# Exploring a minibinder interface with a DUF1249 protein

The target is a DUF1249 domain-containing protein, or possibly one domain of it.

Target sequence: MGRFEWLMGLYGENFGRLTRMFQPQVLVEGRYLSRVPGGLDLQVDVLAQHAYTVELRLSYLMIDARTGQPDPSAYVRLYRDARQAEATHCYVGRHWQDVLGLRPSVQALVGHRLRMNGFLNKWLDYLEGQGHGPHSLTDGDPSPAEKKNVACA

Starting minibinder: MTAEEAFQRLFEVLRKAAQKPDYPISYNIQESYAIIKLAYEELKEEEDEEEVKELKKAMALSLMMYARQAKAEGYEKLYQAYVEAYEKLKKLL

Co-folded model of the target and the binder:
Amino acid sequence: MGRFEWLMGLYGENFGRLTRMFQPQVLVEGRYLSRVPGGLDLQVDVLAQHAYTVELRLSYLMIDARTGQPDPSAYVRLYRDARQAEATHCYVGRHWQDVLGLRPSVQALVGHRLRMNGFLNKWLDYLEGQGHGPHSLTDGDPSPAEKKNVACA
Amino acid sequence: MTAEEAFQRLFEVLRKAAQKPDYPISYNIQESYAIIKLAYEELKEEEDEEEVKELKKAMALSLMMYARQAKAEGYEKLYQAYVEAYEKLKKLL
């Protein structure tokens, strides 16, 4: 089994787990929080609902001082009709471009995509094992402070 | 047009789109190019008939995914190239 088939397998598993845990395809656009006893809060952002896709961001609430991004976080695109979920950008202590260099080979690009989606696969497994799922998710209406901060540069 | 010709056209469109300096959009296109190119090369090298069928199914899904992405982002020329490759590959499944 080649690397492409492995990658598509990860996409299918990630789709299955995300839909089982949060059913993001039925959520209105907005911020949600998933809370479990003894675990860190997970923020689930439904960034966009499109005709065939859902754009998500998953993050813990801790901010990486070097990047200004929640760490870890992942941008995920769900493809409803293909039943695949693809991590398109991850922050796990660094930006993905920092490891690729200039003019990366096909093999390096696929390898990086495998690592991002492998990370997402393990992270979702951990989150589900901690109890994150349909009953842990609540509306994450922005706090008054968060609403005031939306316009900040 | 043959399936081969449709994929070569897709790769040319992807390669050109990936050269634009608009990070992170350019980076996502670079990765999509690499993924589809790898899949196409694996398909061409595979001799097991059942594995060819599974590769074609997986490849059709990835072309559908990336066509949806291109459409959502307004990349009409890229969208059309993905759709053409999808239709040619789908007919071979």

Every structure and outcome here reflects how a computer model sees the interface, and none is a laboratory measurement.

## Contacts near target G2 and A82

Q: Binder E42, on helix 2, rests against target G2 and hydrogen-bonds to the backbone of R3. Binder L61, on helix 3, touches target A82. What does E42->F + L61->I do?

A: Predicted affinity falls, and the starting design stays as the baseline. The variant has no reliable modelled placement, so its contacts cannot be read. A bulky ring or a branch close to the helix backbone may fit poorly, but neither substitution can be singled out.

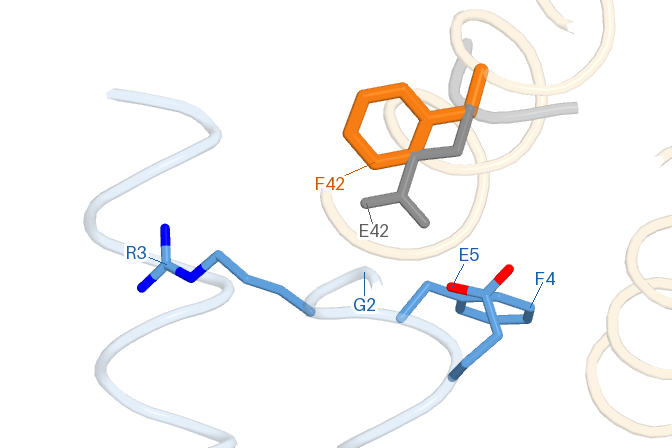
E42->F is shown with target G2, R3, F4 and E5, with the old side chain in gray, the new one in orange and the target's residues in blue. Only one of the repeated predictions is pictured each time, with dashes for its possible hydrogen bonds; some don't hold up in repeat predictions, and the text doesn't count them.

Q: Binder R15, on helix 1, has no consistent target partner, while L61 lies against target A82. How does R15->L + L61->A fare?

A: Computed binding holds about level, so the baseline stays. L15 also makes no lasting contact, A61 only grazes target Q84, and binder M64 loses its hold on target A82. The leucine's packing at 61 appears dispensable.

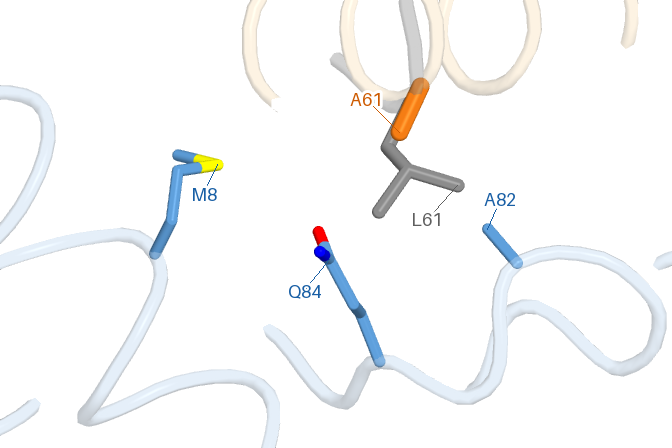
L61->A is shown with target M8, A82 and Q84.

## Binder helix 2 and its surroundings

Q: Binder A34, on helix 2, sits against V106 and L109 of a target helix. Binder Q69, on helix 3, touches target R77. What follows from A34->L + Q69->S?

A: The pair is predicted to diminish binding and is dropped. L34 meets the same two residues, while S69 hydrogen-bonds to target R77 and touches Y79. Binder Q30 moves from target L109 to W96 and Q97, and binder E42 loses its backbone hydrogen bond. The leucine may nudge helix 2 aside, though the serine could also contribute.

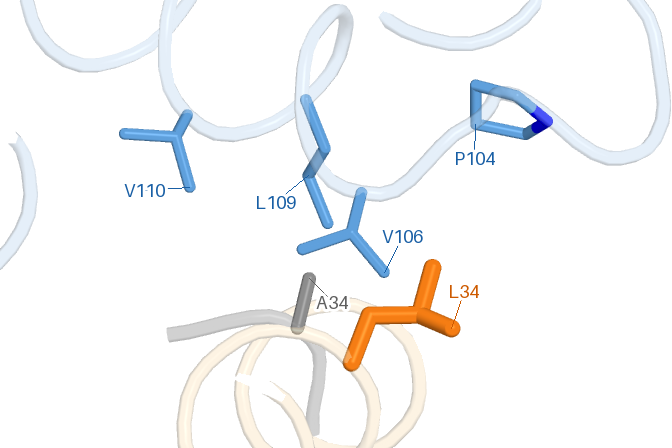
A34->L is shown with target P104, V106, L109 and V110.

Q: Binder A34 touches target V106 and L109, and binder E51, on helix 3, lies near the like charge of target E5. What about A34->W + E51->S?

A: Predicted affinity falls sharply, and the baseline is unchanged. The model cannot place this variant with confidence. Removing a charge repulsion should be harmless in principle, so crowding by tryptophan is the likelier cause, although the pairing prevents a firm answer.

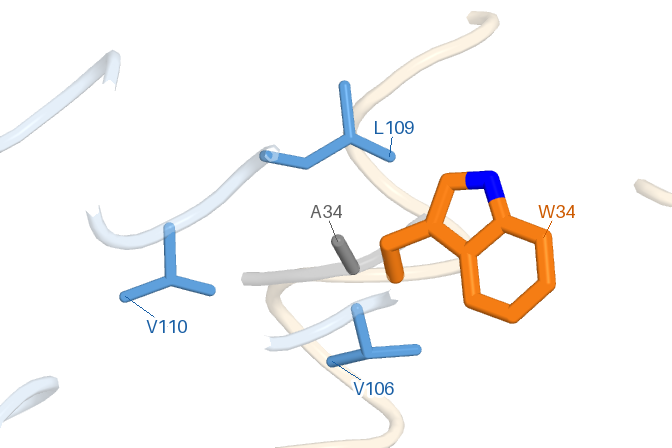
A34->W is shown with target V106, L109 and V110.

Q: On binder helix 2, N28 brushes target T88 and R113, while E31 lies against target L109 and R113 and forms a salt bridge with the latter. What does N28->D + E31->D bring?

A: Computed binding scarcely moves, and neither substitution is kept. D28 forms a salt bridge with target R77. The shorter D31 keeps the bridge to R113 but no longer reaches L109, so the gain and loss may offset each other.

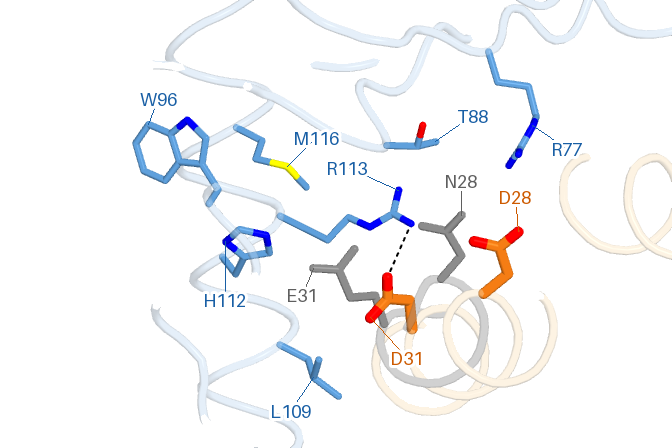
E31->D and N28->D are shown with target R77, T88, W96, L109, H112, R113 and M116.

Q: Binder E42 contacts target G2 and the R3 backbone, and binder A58, on helix 3, touches target F4. How does E42->D + A58->V turn out?

A: Computed binding goes down, leaving the baseline in place. D42 has no lasting target contact, while V58 reaches both F4 and M8 of the target. The added packing does not explain the decline. Valine is a poorer helix former than alanine, which might matter, but its effect is not isolated.

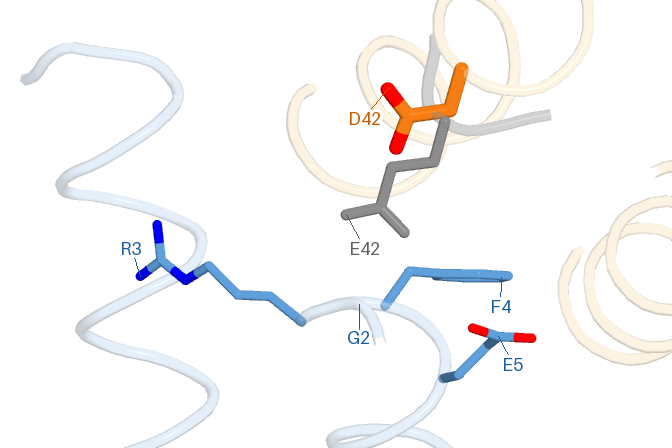
E42->D is shown with target G2, R3, F4 and E5.

Q: What happens when A34->M alone replaces the binder's small contact with target V106 and L109?

A: Predicted affinity falls, so alanine stays. M34 has the same partners, but the contacts around it shift. Binder L38 gains target V106, while binder Q30, I35 and E42 lose their links to target L109, L7 and R3, respectively. In this baseline, the longer side chain seems to reseat helix 2 without finding a new partner of its own.

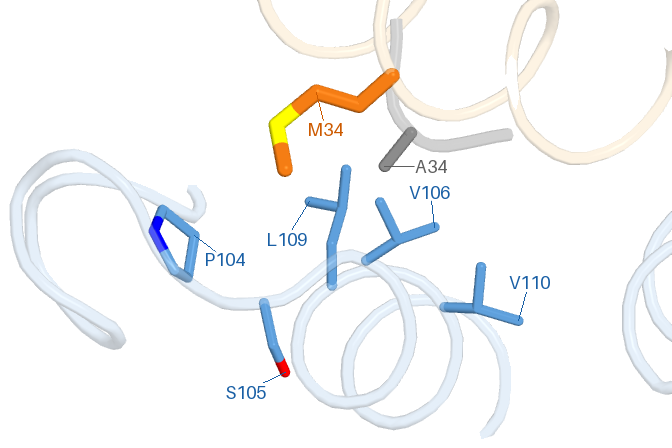
A34->M is shown with target P104, S105, V106, L109 and V110.

## Helix 3 and the target's loops and strands

Q: Binder A72, on helix 3, has no consistent contact with the target. What does A72->L do?

A: Predicted affinity rises, and this variant becomes the baseline. L72 reaches target H50, in a loop, and T53, in a strand. The longer nonpolar side chain probably covers surface that alanine is too short to meet, extending the interface while still suiting a helix.

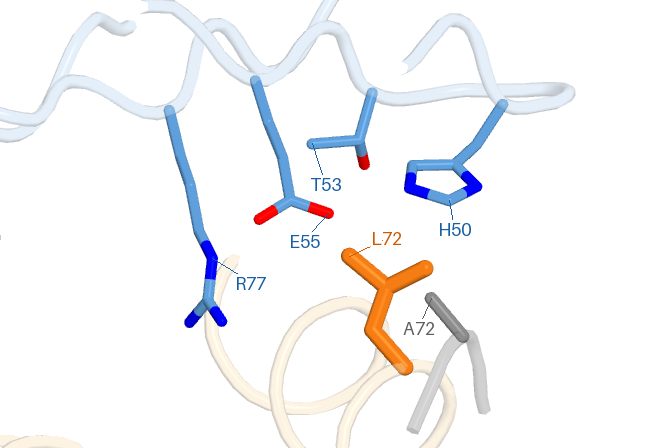
A72->L is shown with target H50, T53, E55 and R77.

Q: In this baseline, binder R68 on helix 3 lies against target Y52 and Y79 and forms a salt bridge with D81. What is the effect of R68->Q?

A: The substitution is predicted to diminish binding greatly and is not kept. Q68 merely skims Y52, and the salt bridge is gone. Arginine likely does two jobs here, laying its long side chain against the tyrosines and pairing its charge with the aspartate.

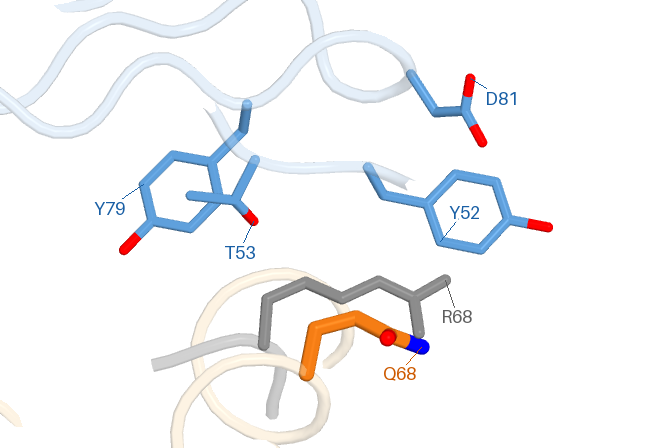
R68->Q is shown with target Y52, T53, Y79 and D81.

## Around the target's helices

Q: Binder E54, on helix 3, makes only glancing contact with target E5. How does E54->S compare?

A: Predicted affinity is essentially unchanged, and the baseline stands. S54 hydrogen-bonds to target E5, while binder E31 loses a hydrogen bond to target H112. The new bond may be worth little at an edge where water can supply the same interaction.

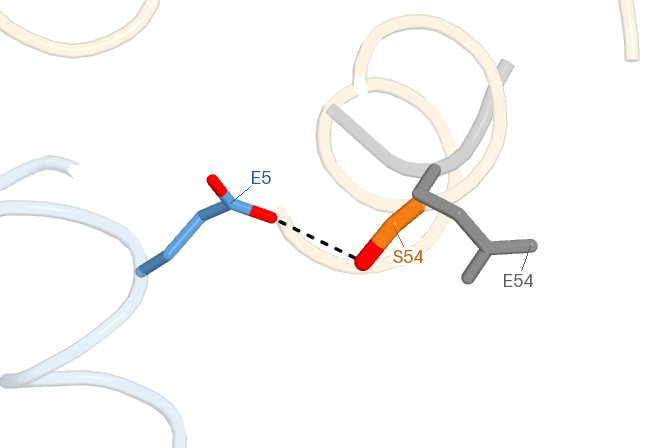
E54->S is shown with target E5.

Q: Binder E31 touches target L109, hydrogen-bonds to H112 and forms a salt bridge with R113. Binder R68 engages target Y52, Y79 and D81. What comes of E31->W + R68->Y?

A: Computed binding goes down steeply, and both substitutions are discarded. W31 spreads across target L100, L109, H112, R113 and M116, whereas Y68 retains only Y52. Both salt bridges disappear. Since replacing R68 alone is already very costly in the predictions, that loss could account for the result, leaving the value of a ring at 31 unresolved.

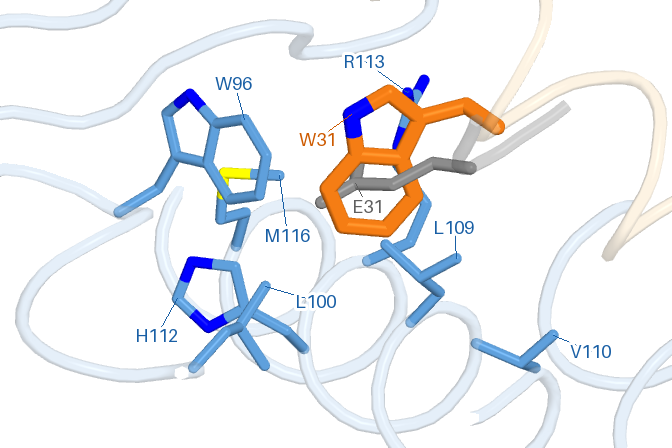
E31->W is shown with target W96, L100, L109, V110, H112, R113 and M116.

Q: Binder A39, on helix 2, rests against target F4. What does A39->I do?

A: Predicted affinity falls a long way, so the baseline stays. No dependable arrangement of the complex emerges. Target F4 is already surrounded by binder I35, A58, M59 and S62, and a branched isoleucine probably takes up room its ring needs.

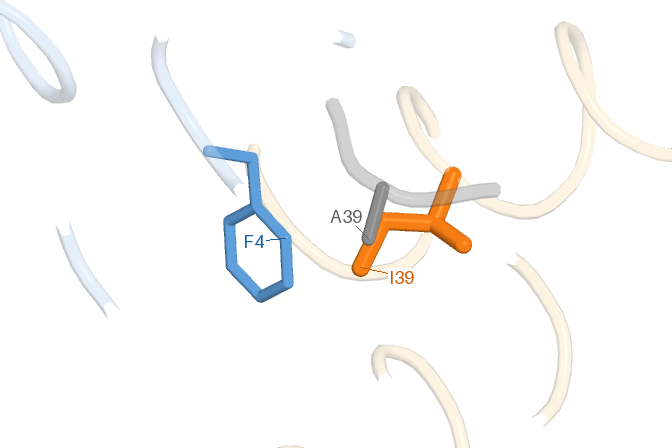
A39->I is shown with target F4.

Q: Binder A39 touches target F4, and binder E42 contacts target G2 and the R3 backbone. What is the result of A39->G + E42->D?

A: Together they are predicted to boost binding, and both join L72 in the new baseline. G39 and D42 each only brush target F4, so added contacts do not explain the gain. Smaller side chains may let the target's first helix settle more comfortably. D42 also appears in the unfavorable pairing with V58, which hints that glycine matters, but neither substitution is tested alone.

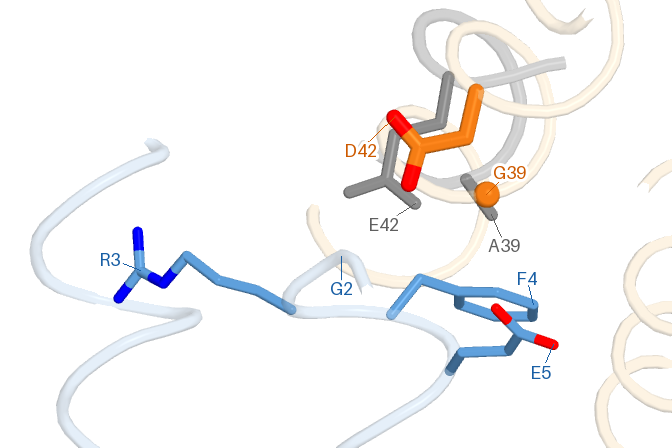
E42->D and A39->G are shown with target G2, R3, F4 and E5.

Q: Binder A34 still meets target V106 and L109, and binder E54 grazes target E5. How does A34->M + E54->S fare on this baseline?

A: Computed binding stays about the same, and the pair is not adopted. M34 keeps both partners and S54 hydrogen-bonds to target E5. Binder Y27 and Q30 gain contacts around target W96, while binder N28 and I35 lose target R113. Methionine again seems to shift helix 2. The altered baseline or the serine may absorb its earlier cost.

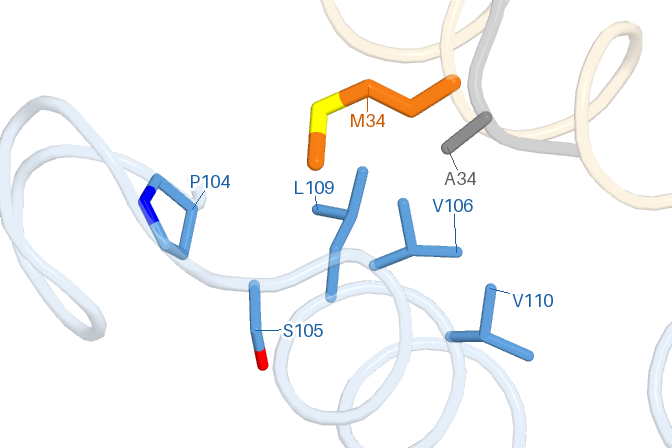
A34->M is shown with target P104, S105, V106, L109 and V110.

## Across the faces of helices 2 and 3

Q: Binder Q30, on helix 2, touches target L109, and binder L61 touches target A82. What does Q30->L + L61->W do?

A: Computed binding goes down, and the baseline is retained. L30 still meets L109, while W61 makes only faint contact with target A82 and Q84. The tryptophan apparently finds no pocket for its bulk, although either substitution could cause the decline.

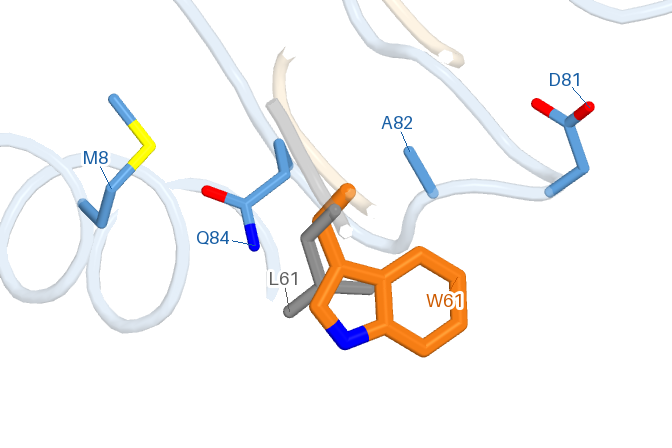
L61->W is shown with target M8, D81, A82 and Q84.

Q: Binder L55, on helix 3, lies against target E5. What about L55->I?

A: Predicted affinity holds steady, and leucine stays. I55 touches the same glutamate, suggesting that this contact depends little on where the side chain branches.

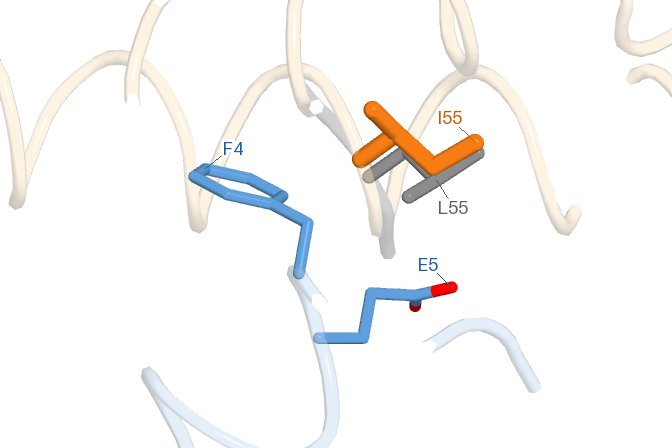
L55->I is shown with target F4 and E5.

Q: With G39 and D42 present, binder R68 still contacts target Y52, Y79 and D81. How does R68->Q behave here?

A: Once more, predicted affinity falls heavily, and arginine is retained. Q68 rests against Y52 but loses Y79 and the salt bridge to D81. Binder N28 and Q30 also lose their links to target R113 and L109. The repeated result suggests that touching Y52 cannot replace arginine's charge and reach.

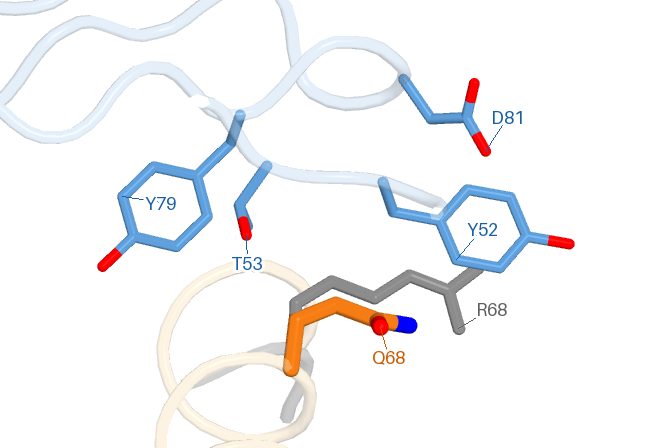
R68->Q is shown with target Y52, T53, Y79 and D81.

Q: On binder helix 2, Y27 now touches target L100, while E31 lies against target L109 and forms a salt bridge with R113. What does Y27->F + E31->Y do?

A: Computed binding goes up, and both substitutions are carried forward. F27 has no lasting target contact. Y31 covers target L100, L109, H112, R113 and M116 and hydrogen-bonds to H112. This broad packing plausibly outweighs the lost salt bridge, though Y31 is not tested alone. W31 reaches the same patch, but without the hydrogen bond and in a variant lacking R68.

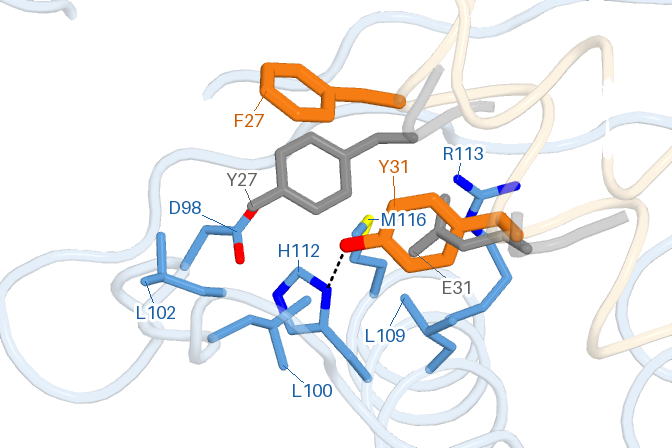
E31->Y and Y27->F are shown with target D98, L100, L102, L109, H112, R113 and M116.

## The whole interface

The best design carries Y27->F + E31->Y + A39->G + E42->D + A72->L. Its interface is modelled with confidence, and its predicted affinity is far above that of the starting design.

Final sequence: MTAEEAFQRLFEVLRKAAQKPDYPISFNIQYSYAIIKLGYEDLKEEEDEEEVKELKKAMALSLMMYARQAKLEGYEKLYQAYVEAYEKLKKLL

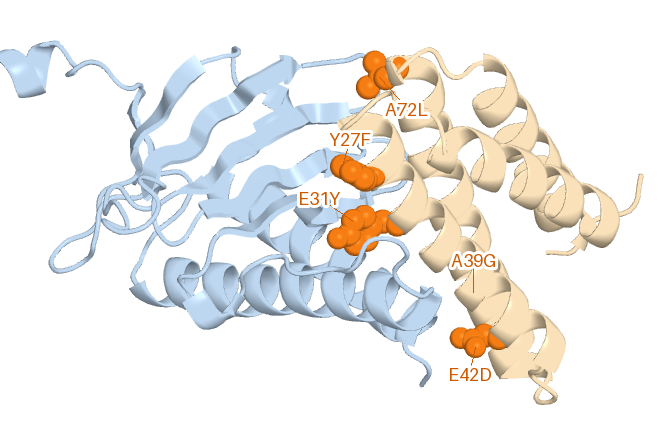
The final complex is shown with the target in pale blue, the binder in pale orange and the side chains that differ from the start as orange spheres.

The predictions favor a binder that holds the target with two helices. On helix 3, they call most clearly for arginine at 68, paired with target D81 and lying against Y52, and they reward leucine at 72 reaching target H50. Binder M65 against target Y11 and Y79, Y66 bonded to target E86, and E73 paired with target R77 complete this face, though these positions are not varied.

On helix 2, the predictions favor tyrosine at 31, alongside F27, covering the patch around target L109 and H112. Position 34 does best small, as alanine. Target F4 is enclosed by binder I35, L38, A58, M59 and S62, with the smaller G39 and D42 favored as a pair beside it.

The changes to avoid are added bulk at 34 or 39 and removal of the positive charge at 68. Tested substitutions at 54, 55 and 61 bring no predicted gain, and an extra polar contact is not by itself a sign of a better design.